# Fitting a nanobody to a staphylococcal MoaB/Mog domain

An aspartate stands out on one helix of the target, a MoaB/Mog domain-containing protein from Staphylococcus intermedius. It lies a turn away from an arginine, between a methionine and a glutamate, so opposite charges and greasy surface sit close together. The binder is a 120-residue nanobody. All structures here are computed, and every effect on binding is a prediction drawn from them, with nothing measured.

Target sequence: MLEKRLPGFGEIFRYLSYKEIGSAALMSRATMGTYRGRIMVSLPGSTGAVRLAMDELLLPELSHLVDTVSPNR

Starting nanobody: QVQLQESGGGLVQPGGSLRLSCAASGSISSDTPMGWYRQAPGKQREQVATITSYYLLIYADSVKGRFTISRDNAKNTVYLQMNSLKPEDTAVYYCNAILRYTRYYREYSWGQGTQVTVSS

This is the structural model for those sequences.
Amino acid sequence: MLEKRLPGFGEIFRYLSYKEIGSAALMSRATMGTYRGRIMVSLPGSTGAVRLAMDELLLPELSHLVDTVSPNR
Amino acid sequence: QVQLQESGGGLVQPGGSLRLSCAASGSISSDTPMGWYRQAPGKQREQVATITSYYLLIYADSVKGRFTISRDNAKNTVYLQMNSLKPEDTAVYYCNAILRYTRYYREYSWGQGTQVTVSS
């Protein structure tokens, strides 16, 4: 039932997207939040957007993101 | 070295549901990110859903709330439950696994694809 948004993800994603596609990044939809002990991410479906998010944000920070949703971490 | 086998595609009416399965074999671990991509004729392949670990789920904005990805680690199988299907979901759906991923090197494994057709 708990849902918490992590607005920094979308902000950083659009910044990094801007460096690749310029001002079109304004139209990029990217969100992150928590739900039932899991992190839910929504991205544009393009291969480039997914690679950017995975490379620069999600995989490097995975252990820290897991700690965010774990009760005692 | 890793083989992926999709199943569950087919023809369904708008508003209907399908469940895709992807069984992985070979050298794969429960921590290997797996997911689904799709490609409609004349369009670029797009990400649909990825499960990277127990705690992290990634969806394309266009399917959020309608599709659910899940994983059975004992079977090395990933599922995609597709509800409220629309004609725009018509595509070949490919399972993938990200076997190795660094800033400069990516190693993927892909399945052969399964056709999903949403049509009256």

Residues are numbered sequentially along each chain, without an antibody numbering scheme.

In the starting model, the nanobody's CDR2 runs alongside a target strand, making backbone hydrogen bonds to its Ile39, Val41 and Leu43. CDR3 reaches the helix carrying target Arg51, Met54, Asp55 and Glu56. Each mutant is made from the best design so far and compared with it.

## 1. Y59R

With Y59R in CDR2, computed binding goes down sharply. Nanobody Tyr59 rests against target Met40 while its backbone pairs with target Val41 and Leu43. The arginine mutant has no reliable placement, so its contacts cannot be read. Plausibly, a flexible, charged side chain is a poor substitute for a ring covering methionine. Tyr59 stays.

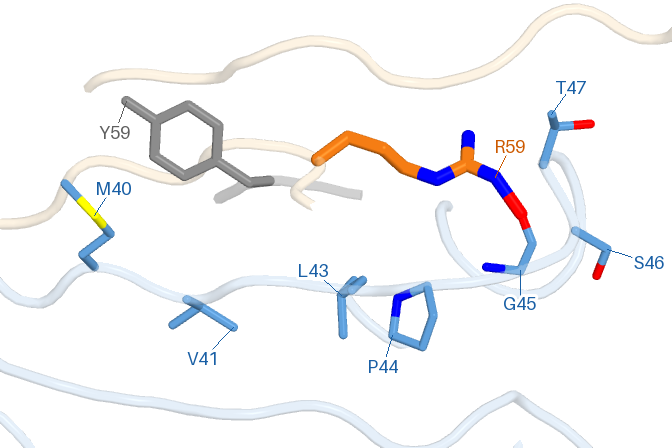
Y59R near target Met40, Val41 and Leu43, with the old side chain gray, the new one orange and target residues blue. In every panel, a dashed line is a polar contact in that particular model; the discussion ignores those that don't recur across predictions.

## 2. Y104G and R106Y

This CDR3 pair, Y104G and R106Y, is predicted to bind more tightly. Nanobody Tyr104 has no consistent target contact, whereas Gly104 makes a backbone hydrogen bond to target Arg51. Nanobody Arg106 forms a salt bridge with target Asp55 but brings its positive charge close to Arg51. Tyr106 lies against both and hydrogen-bonds to Asp55.

A neutral donor probably suits this mixed-charge patch, though the pair alone cannot show each mutation's share. Both are carried forward, despite nanobody Leu57 losing touch with target Met40.

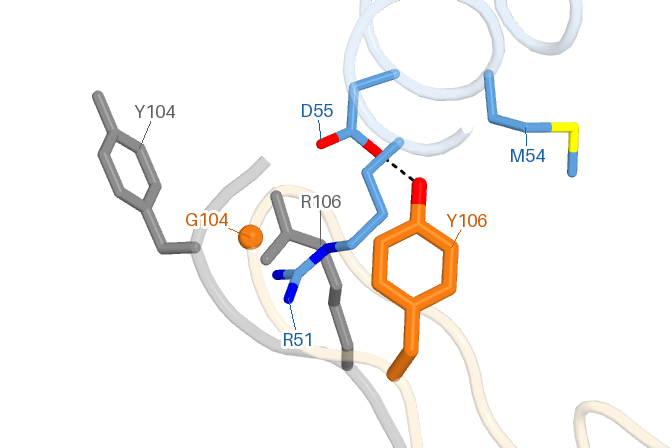
Y104G and R106Y beside target Arg51, Met54 and Asp55.

## 3. Y54E

Y54E, in CDR2, is predicted to be tolerated, leaving binding about the same. Nanobody Tyr54 leans on target Arg38 and hydrogen-bonds to it. Glu54 has only a backbone hydrogen bond there, and no salt bridge appears despite the opposite charges. The ring seems dispensable, but with no gain Tyr54 is kept.

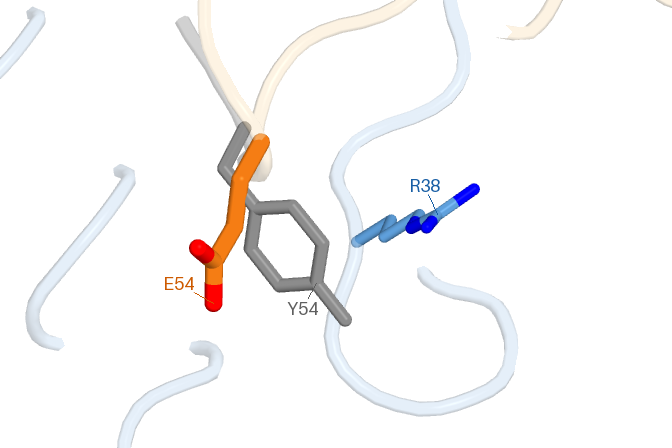
Y54E beside target Arg38.

## 4. L57V and G104D

The modelled interaction gets weaker with L57V in CDR2 and G104D in CDR3. Nanobody Val57 preserves the backbone pairing with target Ile39 and Val41, but its shorter side chain touches target Met40 where leucine touched Arg38. Nanobody Asp104 only grazes target Arg51, losing glycine's backbone hydrogen bond, and adds an acid to a loop facing target Asp55.

Either mutation could be responsible, and a new contact between nanobody Ile58 and target Met54 does not compensate. Neither is kept.

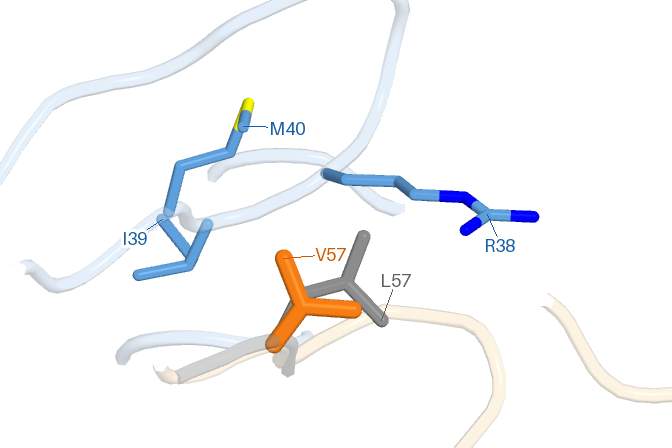
L57V near target Arg38, Ile39 and Met40.

## 5. Y54V and Y108L

Combining Y54V in CDR2 with Y108L in CDR3 is predicted to be severely damaging. Beforehand, nanobody Tyr54 engages target Arg38 and Tyr108 merely brushes target Arg51; afterwards, the complex cannot be modelled with confidence.

Since glutamate is tolerated at position 54, losing that ring is an unlikely explanation by itself. Valine's branched shape or a supporting role for Tyr108 might matter. Both tyrosines remain.

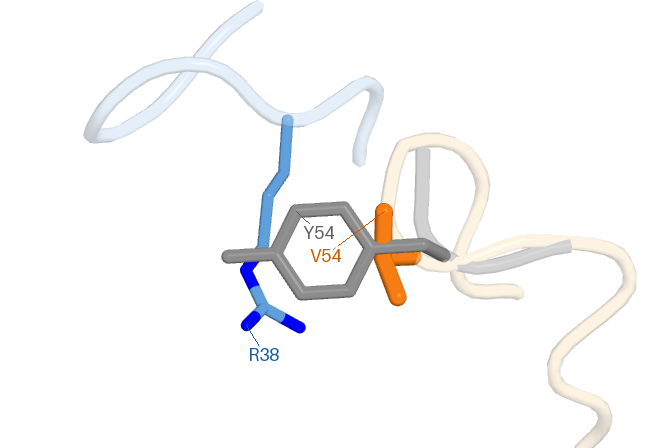
Y54V next to target Arg38.

## 6. Y55F and R103K

Computed binding holds about level with Y55F in CDR2 and R103K in CDR3. Nanobody Phe55 retains tyrosine's backbone bond to target Ile39 and its contact with Val66, but loses Val69. Nanobody Lys103 keeps arginine's salt bridge to target Glu56 and also touches Asp55.

Elsewhere, nanobody Gly104 gains a backbone bond to Asp55, while contacts with target Arg38, Ser42 and Leu62 are lost. Preserving the ring and the charge appears sufficient here, but the pair is not adopted.

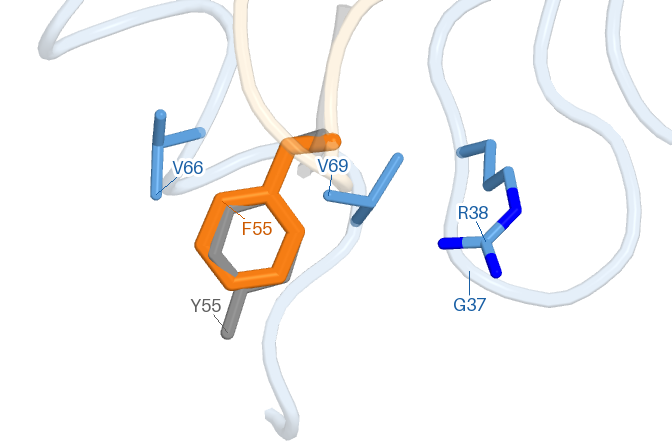
Y55F among target Gly37, Arg38, Val66 and Val69.

## 7. Y108W

The CDR3 mutant Y108W is predicted to bind more weakly. Where nanobody Tyr108 hardly reaches target Arg51, tryptophan presses against Val50, Arg51 and Met54. Other contacts form too, but nanobody Asp61 loses its contact with target Arg29 and its backbone bond to Leu43, and nanobody Tyr101 leaves target Leu59.

The larger ring seems to win local contact by shifting the binder away from established ones. Tyr108 stays.

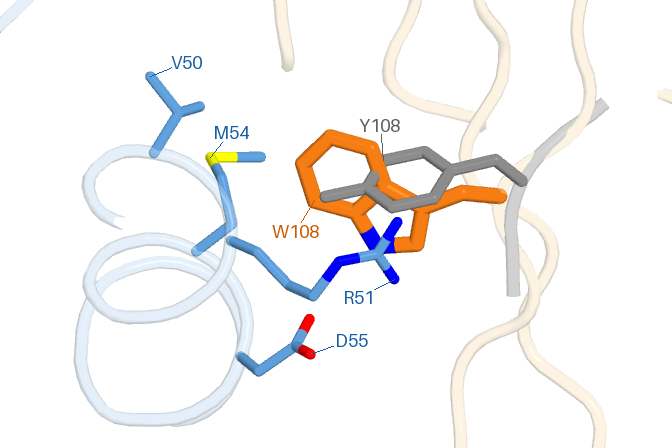
Y108W near target Val50, Arg51, Met54 and Asp55, with the old binder laid onto the new pose.

## 8. Y106R

When Y106R returns arginine to this CDR3 position, computed binding goes down. Nanobody Arg106 swaps tyrosine's hydrogen bond to target Asp55 for a salt bridge and still touches target Arg51, but again places like charges together.

Because Gly104 is unchanged, this isolates a predicted preference for tyrosine over arginine. Repulsion from Arg51 probably offsets the salt bridge. Tyr106 is retained.

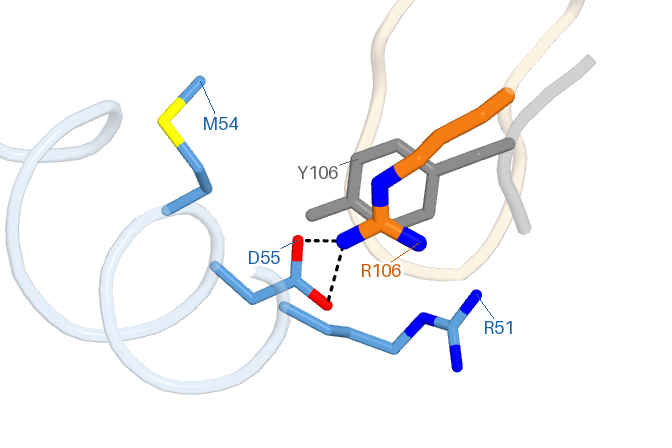
Y106R beside target Arg51, Met54 and Asp55.

## 9. Y54E and R100G

Together, Y54E in CDR2 and R100G in CDR3 make the modelled interaction weaker. Nanobody Glu54 again keeps only a backbone bond to target Arg38, and neither arginine nor glycine at position 100 holds a lasting target contact.

Y54E alone made little difference, which points to R100G or the combination. The contacts do not explain the loss, though glycine may loosen CDR3. The pair is dropped.

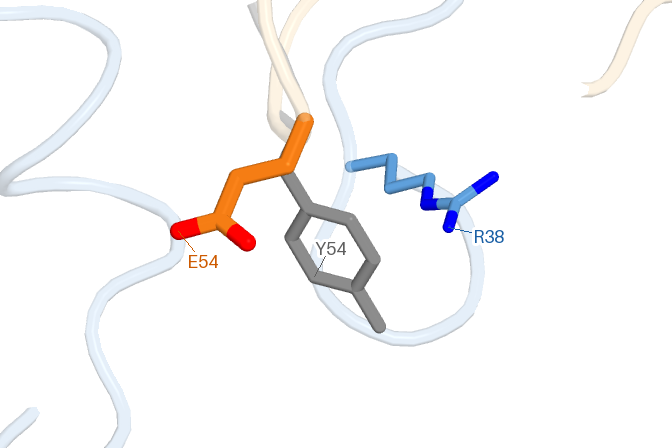
Y54E alongside target Arg38.

## 10. R103K and Y106V

R103K with Y106V, both in CDR3, is predicted to be damaging. Nanobody Lys103 maintains the salt bridge to target Glu56. Val106, however, only skims target Arg51 and loses both of tyrosine's ways of holding Asp55, close contact and hydrogen bonding.

Lysine was tolerated in mutant 6, so the short, nonpolar valine is the likelier cause, although it is not tested alone. Neither mutation is kept.

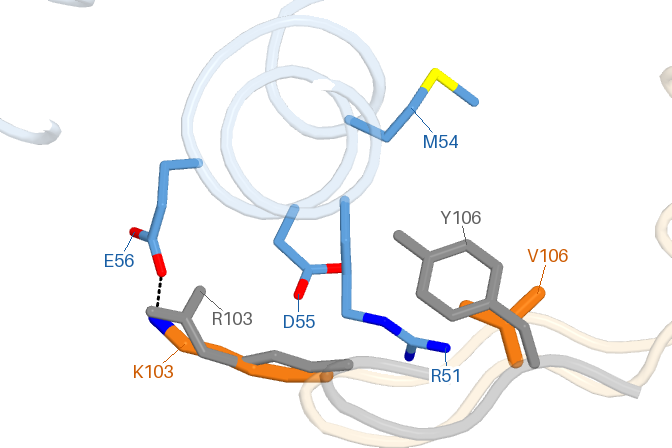
R103K and Y106V along target Arg51, Met54, Asp55 and Glu56.

## 11. M34L and S53T

M34L in CDR1 and S53T in CDR2 are jointly predicted to be advantageous. Neither nanobody position makes a persistent target contact before or after, so the interface offers no direct explanation. Leucine might alter internal packing, and the branched threonine might steady CDR2, but their effects cannot be separated. Both join the best design so far.

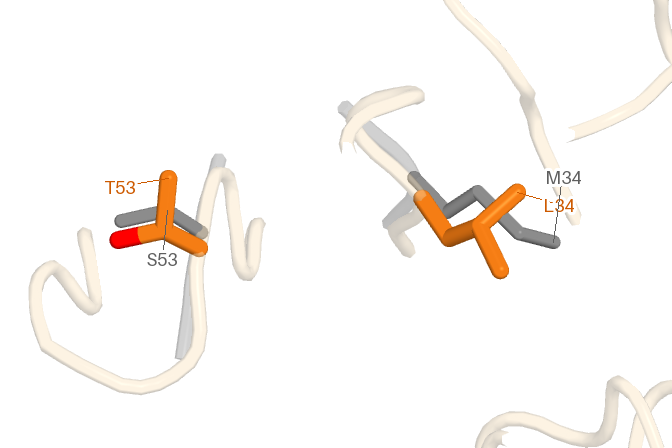
M34L and S53T, with no target residue close enough to be drawn.

## 12. Y55F and L57K

The modelled interaction gets much weaker with Y55F and L57K in CDR2. In the best design so far, nanobody Tyr55 touches target Val66 and Val69, and Leu57 lies across target Arg38 and Met40 while pairing with the strand. The mutant yields no trustworthy arrangement.

Phe55 was tolerated in mutant 6, so suspicion falls on Lys57, which would replace a greasy contact with a positive charge near Arg38. Both mutations are discarded.

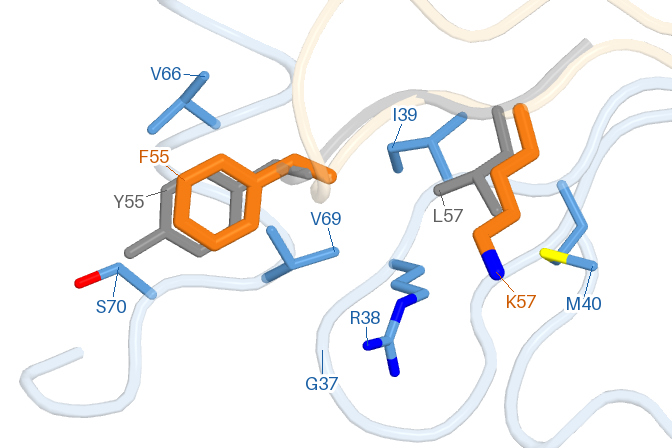
Y55F and L57K near target Arg38, Ile39, Met40, Val66 and Val69.

## 13. T52V

With T52V in CDR2, computed binding goes up. Nanobody Thr52 makes only marginal contact with target Met54 at this stage, whereas Val52 settles against it. Nanobody Leu56 also gains contact with target Leu58, while nanobody Tyr54 loses a hydrogen bond to target Arg38.

Valine has nearly threonine's shape, with a methyl replacing the hydroxyl, which probably suits the nonpolar methionine better. Val52 is carried forward.

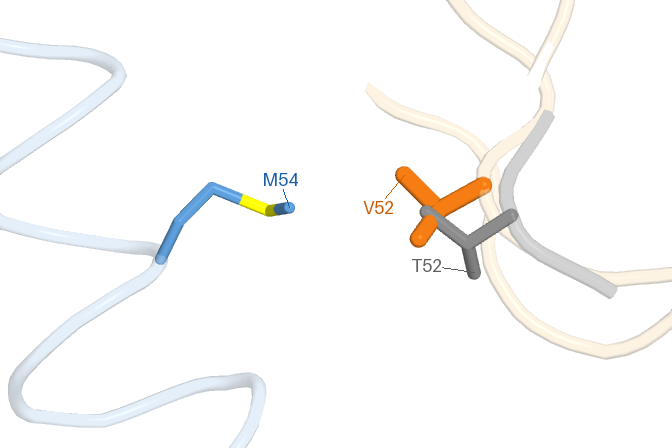
T52V beside target Met54.

## 14. Y106F

Y106F, in CDR3, is predicted to bind more weakly. Nanobody Tyr106 now spans target Arg51, Met54 and Asp55, hydrogen-bonding to the aspartate. Phe106 holds on to Met54 alone, and nanobody Arg103 also loses its contact with Asp55.

Only the hydroxyl has been removed, suggesting that its bond anchors the ring against the helix. Tyr106 remains.

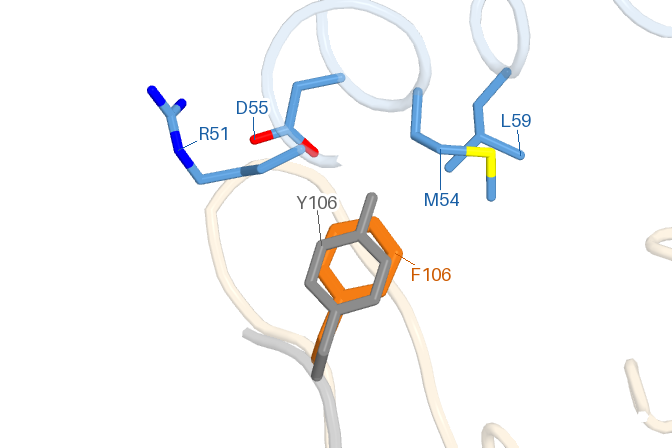
Y106F near target Arg51, Met54, Asp55 and Leu59.

## 15. Y55F and L56N

Computed binding goes down steeply with Y55F and L56N in CDR2. Nanobody Tyr55 normally pairs with target Ile39 and touches Val66, while Leu56 nestles among target Ile39, Leu58 and Leu62. No dependable complex emerges for the mutant.

Given the earlier tolerance of Phe55, the likelier problem is asparagine's polar amide in that hydrophobic pocket, though it is not isolated. Neither mutation is adopted.

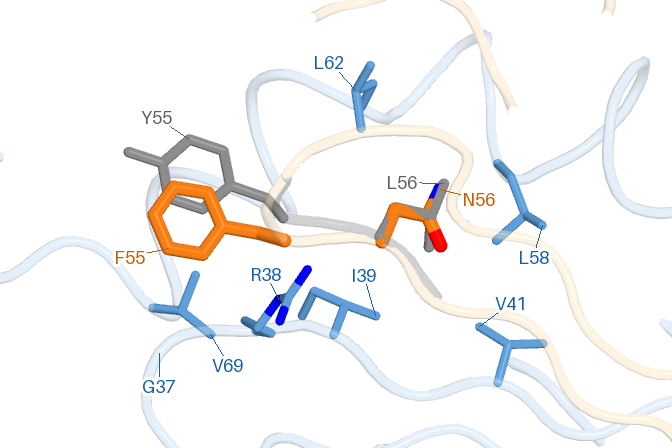
Y55F and L56N near target Ile39, Val41, Leu58, Leu62 and Val69, with the mutant laid onto the earlier design's pose.

## 16. Y101R

Y101R in CDR3 makes the modelled interaction weaker. Nanobody Tyr101 rests on target Leu59, whereas arginine finds no stable partner. Contacts also rearrange elsewhere: some form with target Thr47, Leu62 and Pro71, but nanobody Tyr59 loses its backbone bond to target Leu43, and contacts with target Arg29 and Leu58 disappear. The ring probably helps seat the binder, and Tyr101 stays.

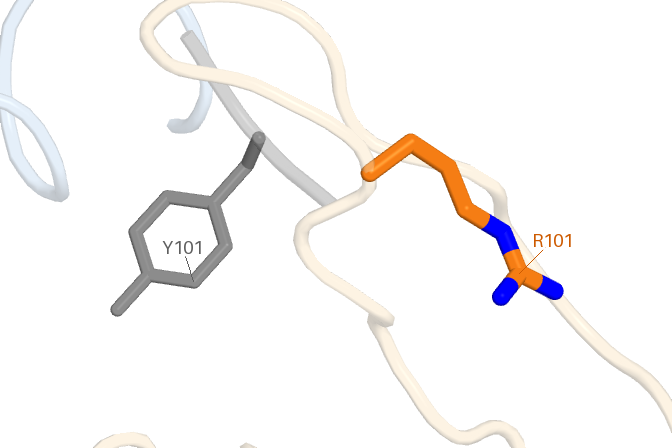
Y101R with the old binder laid onto the new pose and no target residue close enough to be drawn.

## What this target wants from a binder

The best design overall carries M34L, T52V, S53T, Y104G and R106Y. It has a confidently modelled interface and is predicted to bind much more tightly than the starting nanobody.

Final nanobody: QVQLQESGGGLVQPGGSLRLSCAASGSISSDTPLGWYRQAPGKQREQVATIVTYYLLIYADSVKGRFTISRDNAKNTVYLQMNSLKPEDTAVYYCNAILRYTRGYYEYSWGQGTQVTVSS

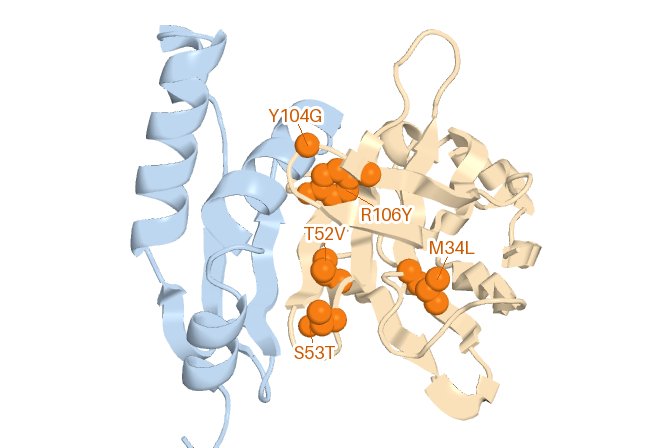
The whole final complex, with the target pale blue, the binder pale orange and side chains that differ from the start as orange spheres.

The predictions favor a CDR2 whose backbone, at positions 55, 57 and 59, pairs with target Ile39, Val41 and Leu43. Hydrophobic side chains surround this pairing: nanobody Val52 against target Met54, Leu56 and Ile58 between the target's strand and helices, and Leu57 and Tyr59 over target Met40. An aromatic ring at binder position 55 meets target Val66, while position 54 accepts tyrosine or glutamate.

In CDR3, the predictions favor Tyr106, whose ring lies along the helix and whose hydroxyl bonds to target Asp55. Supporting it are nanobody Gly104, with backbone bonds to target Arg51 and Asp55, a positive residue at 103 facing target Glu56, and nanobody Tyr101 over target Leu59. Leu34 and Thr53 are favored as a pair, without direct contact.

The models argue against arginine at binder positions 59, 101 and 106, removing the hydroxyl at 106, and tryptophan at 108. With less certainty, because the mutations came in pairs, they also disfavor polar or charged side chains at 56 and 57 and glycine at 100.